Minibinder variants against a Chitinimonas GNAT family acetyltransferase

The target is an acetyltransferase (GNAT) family protein from Chitinimonas.

Target sequence, possibly one domain of the protein: MTIIRPAVPGDQAALYRICLLTADAGADASAAGRDASLFGHLYAGPYLALQPDFAWVLEDADGPCGYVLATPDSADFYARMERDWLPPLRAQYAAQAGDPRDAALLAQLNQPWALAPALHDWPAHLHIDLLPRAQGQGLGAKLLQTALTALTNAGVTAVHLGVDPRNQRALDWYGRFGFHPLFRQPGCIWLGRSV

Starting minibinder: MLTDEEREKKIEELKKEFDKAKTQEERIEVLLKFKEVLNGGEFAGIVASGYYNSLLHDAKSFTAEQFKIRFNYLADFPKPR

A model of the two together, with the target as the first chain:
């Protein structure tokens, strides 16, 4: 039995695990010596802490196996991250030697987080990550619809997301669900759609 | 520094104290006490600490009901392992 439910505080470890296991263009990013929490600190934890009303878990008999995490207002969300979330993490990671393979994540942590001006017409954003056992069953579409319904109910008219250019499967998938390219940055193709 | 057992007991005491609070000032006082149980440091329980910071920042603008819902969510975060 597979269900979609709101995320709760007890889901923290599962969200961080799913994030890590899907963070390499959809594939497992874990490796000995890497910081196992850093992906989660950037791309999962902030939603559970700062936007829990837009976080949902996909759960089967073996536990959480996917999620959708969203915010209706990316500019506000990033401002709250800068105020309430990022400062202690920046201090923590400044005090320790990092693995060289985490350098890009540490650079991301230490750069300002703000909504790119080109994205202001798509104020909401979301991400979906699914473990392999949850893929290929239409469950991603159910997660997407859950988030889109909540965004519509919040009065939001447009949403964006970012995809690693190496993840052609995700690019094709989002295209079938109405997302279109907006612009490209190194390591990220930004897609948008109406809600 | 509180042990895990001491922290759990404190959380339950603070939940009861919050439920008895009759003014927003009393609710904020309970929230300030909660800082102590965030595992004694800003790095422990990072998600709970982020939520705490956001809640404290917005506390003056909440209704009593909004504050109760958000305080209970804070109290349900798991301890760091």
């Amino acid at each position: 039995m597979t269900i979609i439910r709101p995320a709760v505080p007890g889901d923290q470890a599962a969200l961080y695990r799913i994030c890590l296991l899907t963070a390499d263009a959809g594939a497992d990013a874990s490796a000995a010596g890497r910081d196992a929490s850093l992906f989660g600190h950037l791309y999962a934890g902030p939603y559970l802490a700062l936007q829990p009303d837009f976080a949902w878990v996909l759960e089967d008999a073996d536990g959480p196996c996917g999620y959708v995490l969203a915010t209706p207002d990316s500019a506000d969300f990033y401002a709250r991250m800068e105020r309430d979330w990022l400062p202690p993490l920046r201090a923590q990671y400044a005090a320790q030697a990092g693995d060289p393979r985490d350098a890009a994540l540490l650079a991301q942590l230490n750069q300002p987080w703000a909504l790119a001006p080109a994205l202001h017409d798509w104020p909401a954003h979301l991400h979906i990550d699914l473990l392999p056992r949850a893929q290929g069953q239409g469950l991603g579409a159910k997660l997407l619809q859950t988030a889109l319904t909540a965004l519509t109910n919040a009065g939001v008219t447009a949403v964006h997301l970012g995809v690693d250019p190496r993840n052609q499967r995700a690019l094709d998938w989002y295209g079938r669900f109405g997302f279109h390219p907006l612009f490209r940055q190194p390591g990220c193709i930004w897609l948008g759609r109406s809600v | 520094m509180l042990t895990d057992e001491e922290r759990e007991k404190k959380i339950e005491e603070l939940k009861k104290e919050f439920d008895k609070a009759k003014t927003q000032e009393e609710r904020i006082e309970v929230l300030l006490k909660f800082k102590e149980v965030l595992n004694g440091g800003e790095f422990a329980g990072i998600v709970a600490s982020g939520y705490y910071n956001s809640l404290l920042h917005d506390a003056k603008s909440f209704t009593a009901e909004q504050f109760k819902i958000r305080f209970n969510y804070l109290a349900d975060f798991p301890k760091p392992r």

All structures and effects on binding here are a prediction model's estimates, presumably reasonable but not measured.

Design 1. S54V and F77W change two binder residues: Ser54 in helix 3, which rests against target Asp84, and Phe77 in helix 4, which lies on target Pro9 and Leu48. The pair is predicted to diminish binding sharply relative to the start, and no reliable bound arrangement emerges. Valine puts a nonpolar branch beside a carboxylate, and tryptophan may be too large for the phenylalanine site; either could be responsible. The start remains the running best.

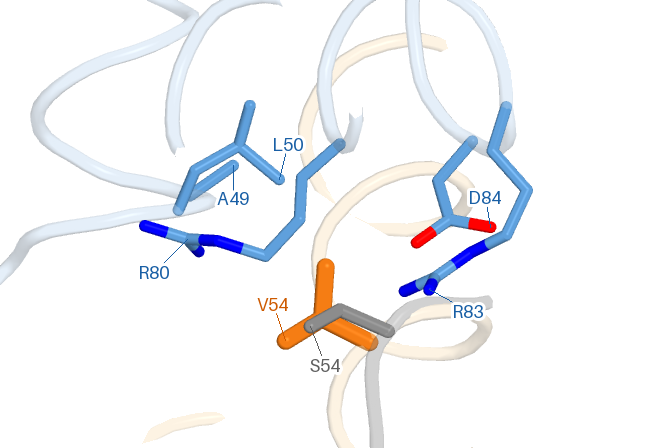
S54V near target Ala49, Leu50, Arg83 and Asp84, with the old side chain in gray, the new one in orange and target residues in blue. Here and below, any dashes link polar atoms that lie close in one sampled model; the text follows the consensus of the predictions, so the two can differ.

Design 2. D58G and D76S replace two binder aspartates. Asp58 in helix 3 grazes target Arg83, while Asp76 in helix 4 sits against target Pro9. Predicted binding diminishes, and both mutations are dropped. Gly58 makes no consistent contact and Ser76 only brushes Pro9. Lost packing, lost charge near the arginine and glycine's low helix propensity could each contribute.

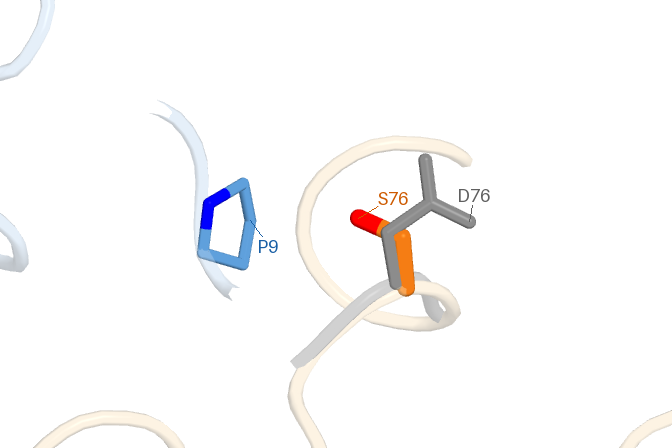
D76S beside target Pro9.

Design 3. G50M and Y51L alter neighbors in binder helix 3. Gly50 lightly touches target Ala49, Leu50, Asp84 and Trp85, and Tyr51 leans on target Ala49. Together they are predicted to diminish binding greatly, leaving the running best unchanged. The binder cannot be placed with confidence. Glycine may allow a close approach that methionine blocks, although the leucine's effect cannot be separated out.

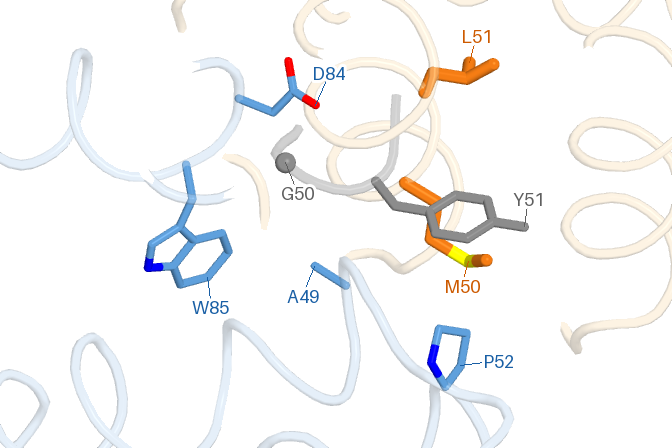
G50M and Y51L overlaid on the earlier pose, with target Ala49, Pro52, Asp84 and Trp85.

Design 4. V47H replaces a valine in binder helix 3 that nestles among target Gln12, Tyr16, Leu48, Ala49 and Trp85. The mutation is predicted to diminish binding and is not kept. His47 hydrogen bonds to Gln12 and Tyr16 and touches target Gly45 and Trp85, but gives up Leu48 and Ala49, while binder Ile46 loses target His41. The new polar bonds apparently do not repay the lost packing.

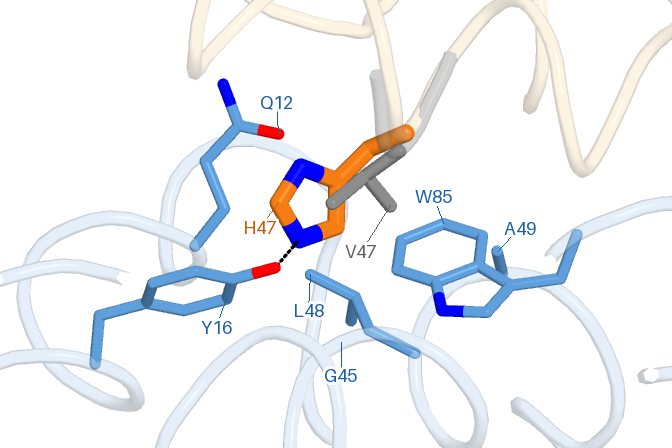
V47H among target Gln12, Tyr16, Gly45, Leu48, Ala49 and Trp85.

Design 5. N53K and H57K put two lysines on binder helix 3. Asn53 lies against target Asp84 and hydrogen bonds to its backbone; His57 contacts and hydrogen bonds to target Arg83. Computed binding diminishes steeply, so the start stands. No trustworthy pose is available to inspect, but the lysines may fail to reproduce those bonds, and Lys57 would bring positive charge toward the arginine.

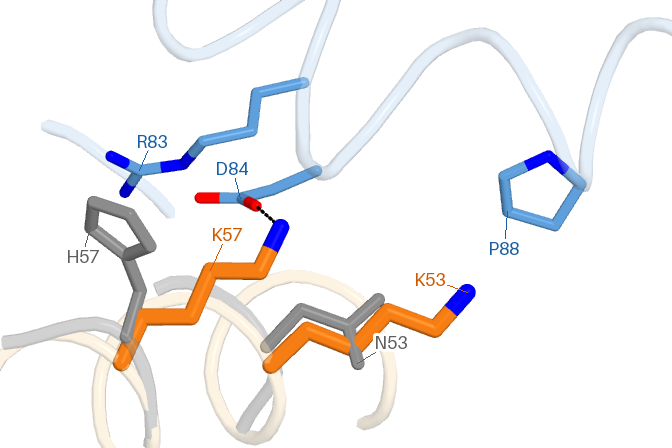
N53K and H57K with target Arg83, Asp84 and Pro88.

Design 6. S54K changes only the binder serine that rests on target Asp84. It is predicted to diminish binding severely and is set aside. Although lysine could in principle pair with the aspartate, the complex has no well-defined geometry. Limited room at position 54 would fit both this result and design 1, where a second mutation clouds the comparison.

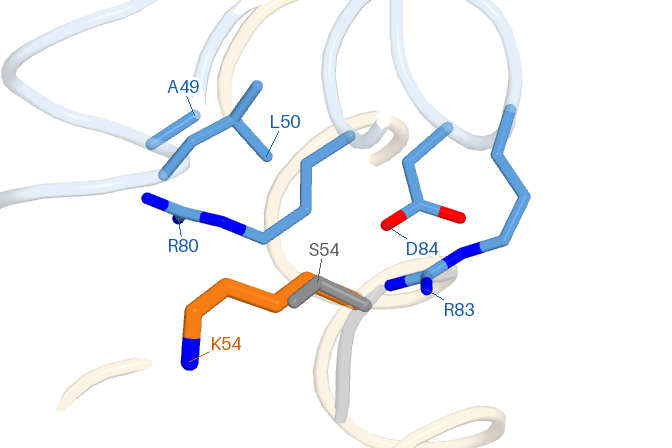
S54K with target Ala49, Leu50, Arg80, Arg83 and Asp84.

Design 7. D58I and F77A replace binder Asp58, at the fringe of target Arg83, and binder Phe77, which covers target Pro9 and Leu48. Predicted binding is greatly diminished, and neither mutation is retained. The binder's placement becomes uncertain. Alanine probably leaves the nonpolar patch uncovered, while isoleucine removes a negative charge near the arginine; their shares of the loss are unknown.

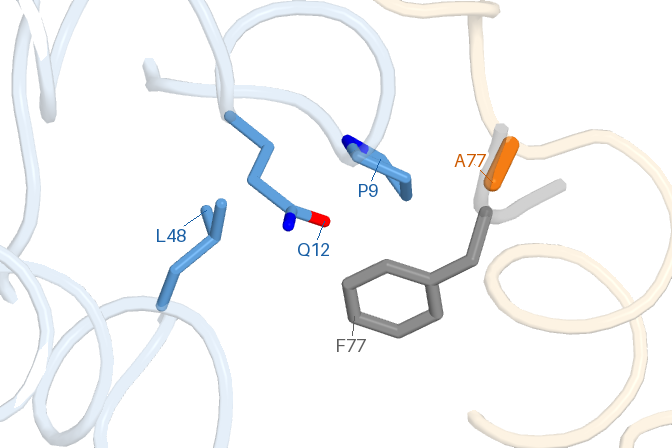
F77A overlaid on the earlier pose, with target Pro9, Gln12 and Leu48.

Design 8. F43E swaps a phenylalanine in binder helix 3, which has no consistent target contact, for glutamate. This is predicted to boost binding, and the design becomes the running best. Glu43 just reaches target Ser37, too light a contact to explain much. A polar side chain may simply suit this edge of the interface better than an unengaged aromatic ring.

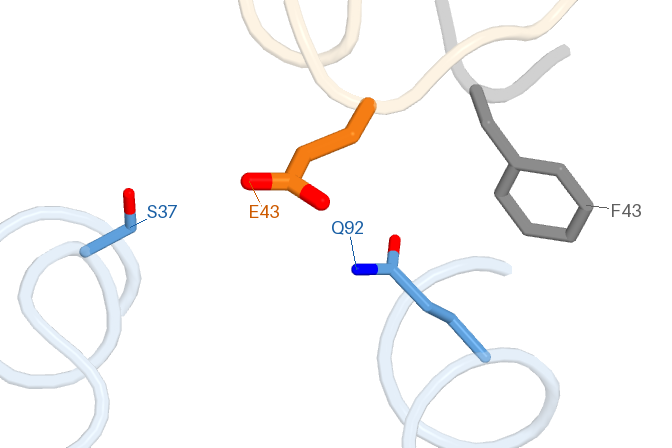
F43E with target Ser37 and Gln92, the earlier binder overlaid on the new pose.

Design 9. V47K, made with Glu43 in place, changes the binder valine enclosed by target Gln12, Tyr16, Leu48, Ala49 and Trp85. It is predicted to diminish binding drastically, so valine stays. No dependable pose results. As with histidine, a larger and more polar side chain seems poorly matched to this mostly hydrophobic pocket, and lysine would add the cost of burying a charge.

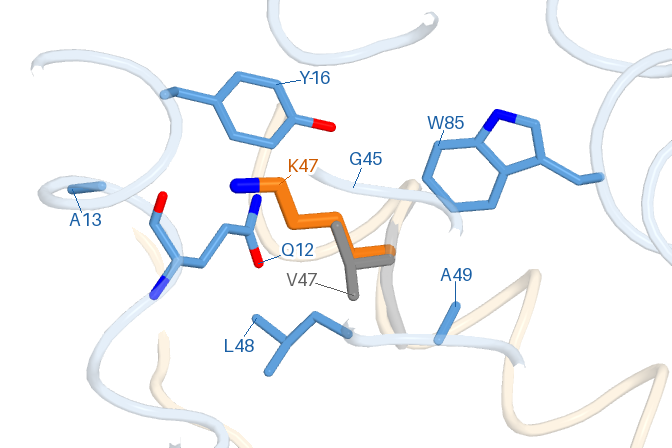
V47K overlaid on the earlier pose, with target Gln12, Tyr16, Leu48, Ala49 and Trp85.

Design 10. D76I places isoleucine where the binder's aspartate meets target Pro9. Modelled binding diminishes sharply, and the mutation is discarded. The bound arrangement is unresolved, so contacts offer no explanation. Together with the serine in design 2, this suggests that aspartate's shape or charge matters here, even beside a nonpolar proline.

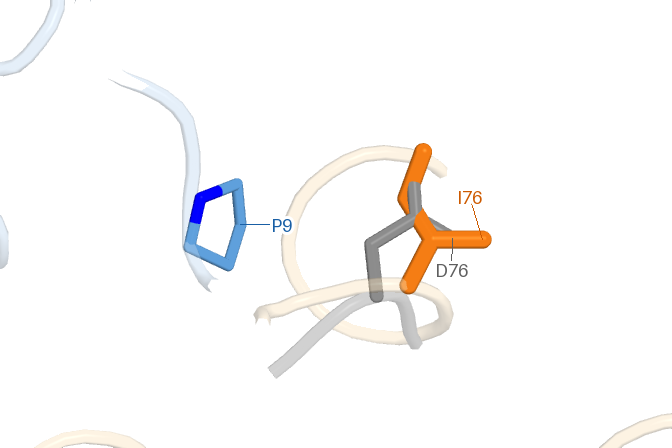
D76I overlaid on the earlier pose, beside target Pro9.

Design 11. N53L exchanges the binder asparagine that bonds to the backbone of target Asp84 for a nonpolar residue of similar size. The exchange is predicted to diminish binding greatly and is not carried forward. The binder finds no convincing position. Leucine's side chain cannot hydrogen bond, which points to the amide as the likely useful feature.

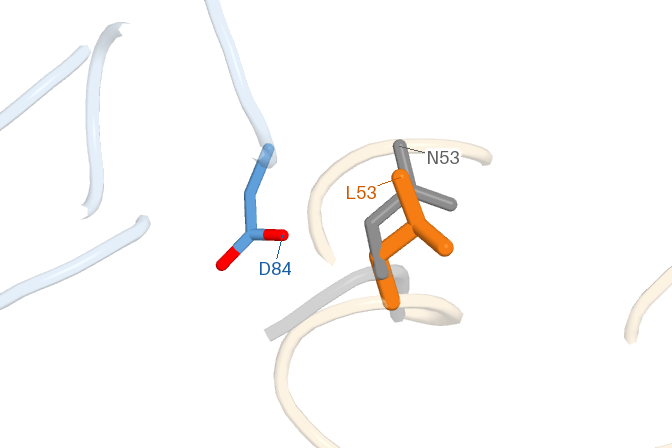
N53L overlaid on the earlier pose, beside target Asp84.

Design 12. G41K and F62L alter two binder loop residues, neither in regular contact with the target. The pair is predicted to boost binding, and both join Glu43 in the running best. Neither new residue makes a steady contact, and a salt bridge that binder Asp58 forms with target Arg83 in design 8 disappears. The contacts do not explain the gain; an indirect effect of either mutation on loop shape is possible.

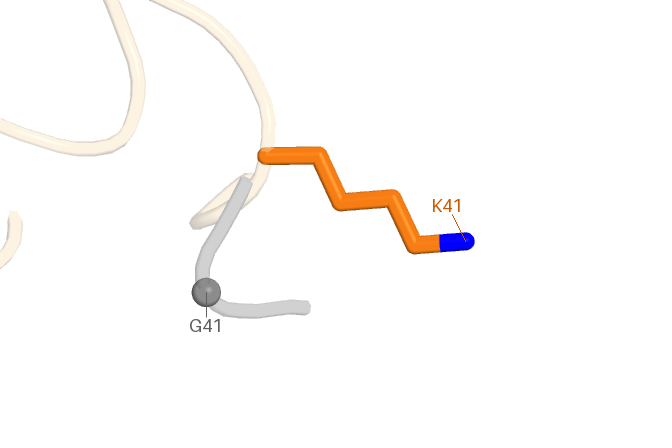
G41K with the earlier binder overlaid on the new pose and no target residue near enough to draw.

Design 13. N53K and H57D replace binder Asn53 and His57, the hydrogen bond partners of the target's Asp84 backbone and Arg83, respectively. Predicted binding diminishes steeply, and design 12 remains the running best. Salt bridges nevertheless form from Lys53 to Asp84 and from binder Asp57 and Asp58 to Arg83, and binder Ser54 regains contact with Asp84. Asp57 also sits close to the like-charged Asp84. That repulsion and the loss of the original hydrogen bonds may outweigh the new ion pairs.

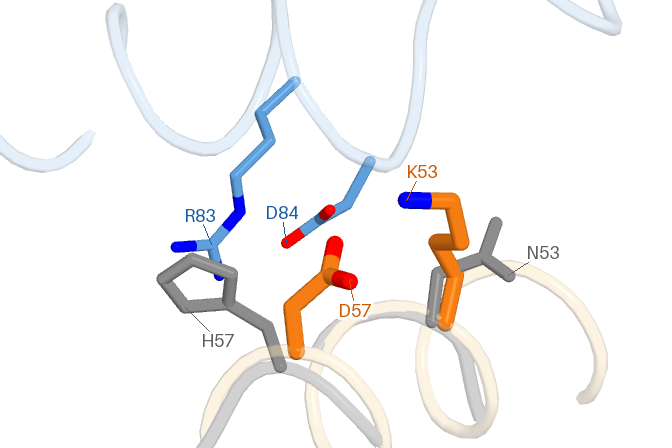
N53K and H57D with target Arg83 and Asp84.

Design 14. Y73G removes the tyrosine side chain in binder helix 4 that spans target Pro9 and Pro52. This is predicted to diminish binding severely, so tyrosine is retained. Gly73 scarcely reaches Pro9, binder Asp76 loses its packing there, and binder Phe77 loses target Leu48. The ring probably helps seat this whole stretch, and glycine may also loosen the helix.

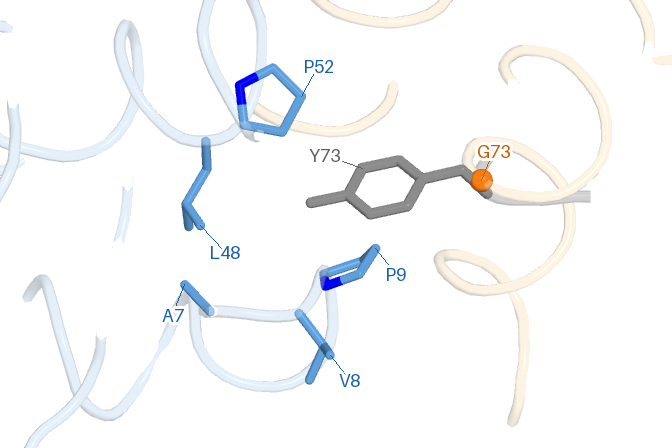
Y73G with target Ala7, Val8, Pro9, Leu48 and Pro52.

Design 15. Y51N shortens the binder side chain that leans on target Ala49. The mutation is predicted to boost binding and enters the running best. Asn51 keeps that contact and adds a hydrogen bond to the Ala49 backbone, while binder Tyr73 recovers a bond to the backbone of target Leu48 seen in the start. A compact amide seems well suited to this accessible backbone, offering a bond that the leucine in design 3 cannot.

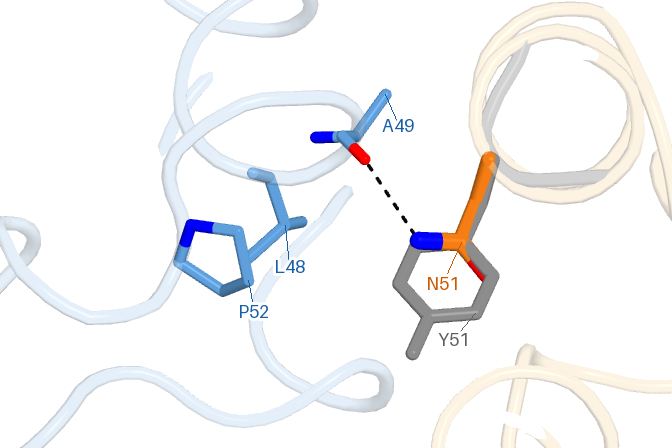
Y51N with target Leu48, Ala49 and Pro52.

Design 16. D58N neutralizes the binder aspartate that skims target Arg83, with little change in shape. Computed binding is greatly diminished, and aspartate stays. No reliable pose emerges, and the light original contact does not account for so large an effect. Longer-range attraction to the arginine may matter, consistent with designs 2 and 7, which also remove this charge.

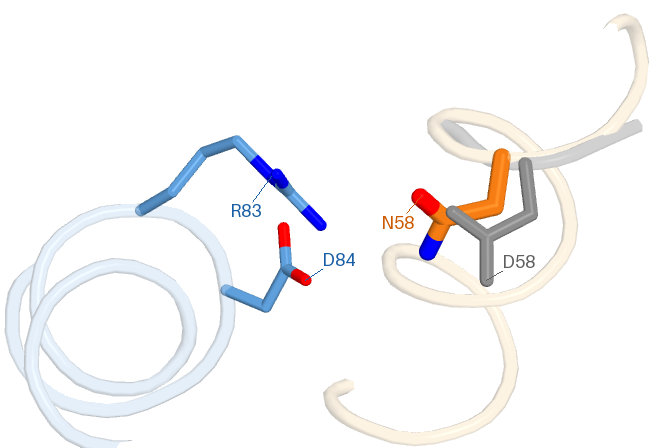
D58N overlaid on the earlier pose, with target Arg83 and Asp84.

Design 17. G45I adds a side chain in binder helix 3 where glycine has no lasting target contact. It is predicted to boost binding, giving a new running best. Ile45 makes no steady contact either, but binder Lys41 now rests on target Gln92, and binder Glu43 hydrogen bonds to target Gln12 and settles against target Ser37. Replacing glycine may stiffen the helix and position these neighbors.

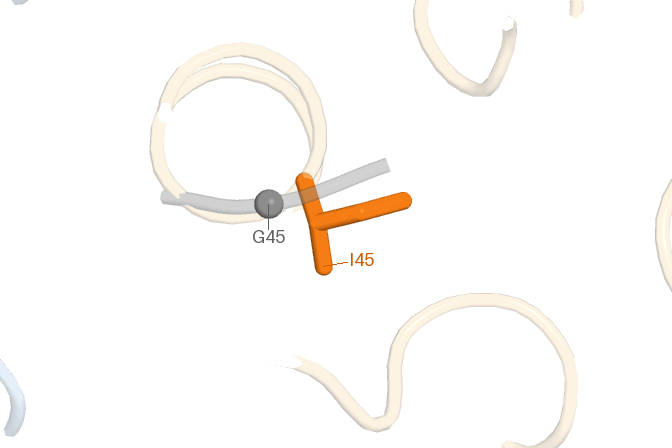
G45I, with no target residue near enough to draw.

Design 18. A44Q and Y73M change binder Ala44 in helix 3, whose backbone hydrogen bonds to target Gln12, and binder Tyr73, which touches target Pro9 and Pro52 and bonds to the target's Leu48 backbone. The pair is predicted to diminish binding sharply and is dropped. The complex is poorly defined. Methionine lacks tyrosine's ring and hydroxyl, and glutamine may crowd Gln12, but neither effect is isolated.

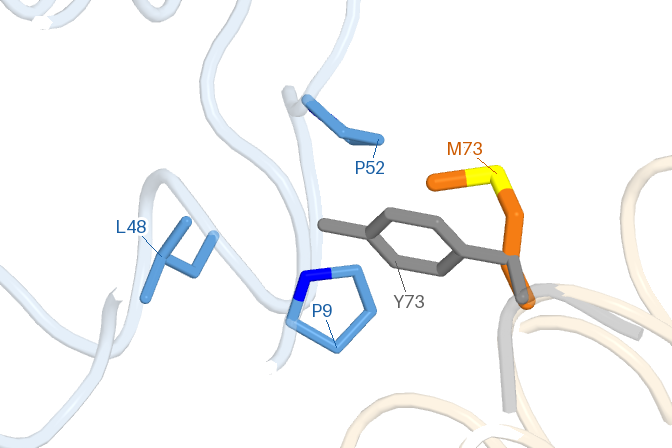
Y73M with target Pro9, Leu48 and Pro52.

The overall best is design 17, carrying G41K, F43E, G45I, Y51N and F62L. Together these are predicted to boost binding greatly over the start, with a confidently modelled interface.

Its sequence: MLTDEEREKKIEELKKEFDKAKTQEERIEVLLKFKEVLNGKEEAIIVASGNYNSLLHDAKSLTAEQFKIRFNYLADFPKPR

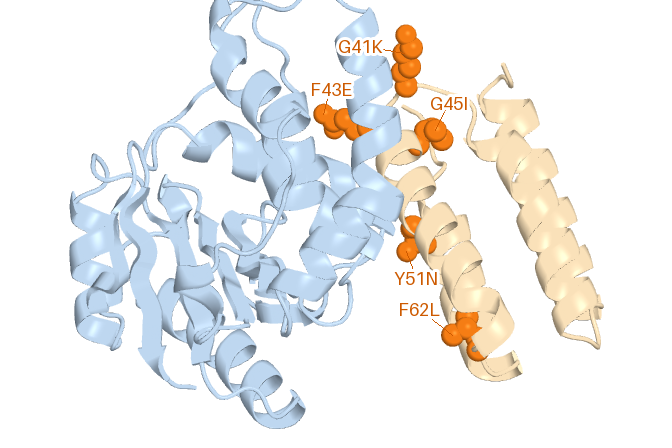
The final complex, with the target in pale blue, the binder in pale orange and side chains that differ from the start as orange spheres.

Against this target, the predictions favor two hydrophobic patches bordered by hydrogen bonds. On binder helix 3, Ile46 meets target His41, Trp85 and Leu89, while the compact Val47 fits among target Tyr16, Leu48, Ala49 and Trp85. On binder helix 4, aromatic Tyr73 and Phe77, assisted by Asp76, cover the surface around target Pro9 and Leu48.

For the polar contacts, they favor short amides at binder positions 51 and 53, bonded to the backbone of target Ala49 and Asp84, and glutamate at 43, bonded to target Gln12 and Ser37. Binder His57 and a negative charge at 58 suit target Arg83, and isoleucine at 45 appears to help indirectly. The evidence for binder Gly50, His57 and Phe77, like that for Lys41 and Leu62, comes only from paired mutations.

In the binder, the predictions disfavor large polar residues at 47, leucine at 53, lysine at 54, neutralizing 58, removing the ring at 73 and isoleucine at 76. They also disfavor trading the hydrogen bonds at 53 and 57 for salt bridges, however complementary the charges look.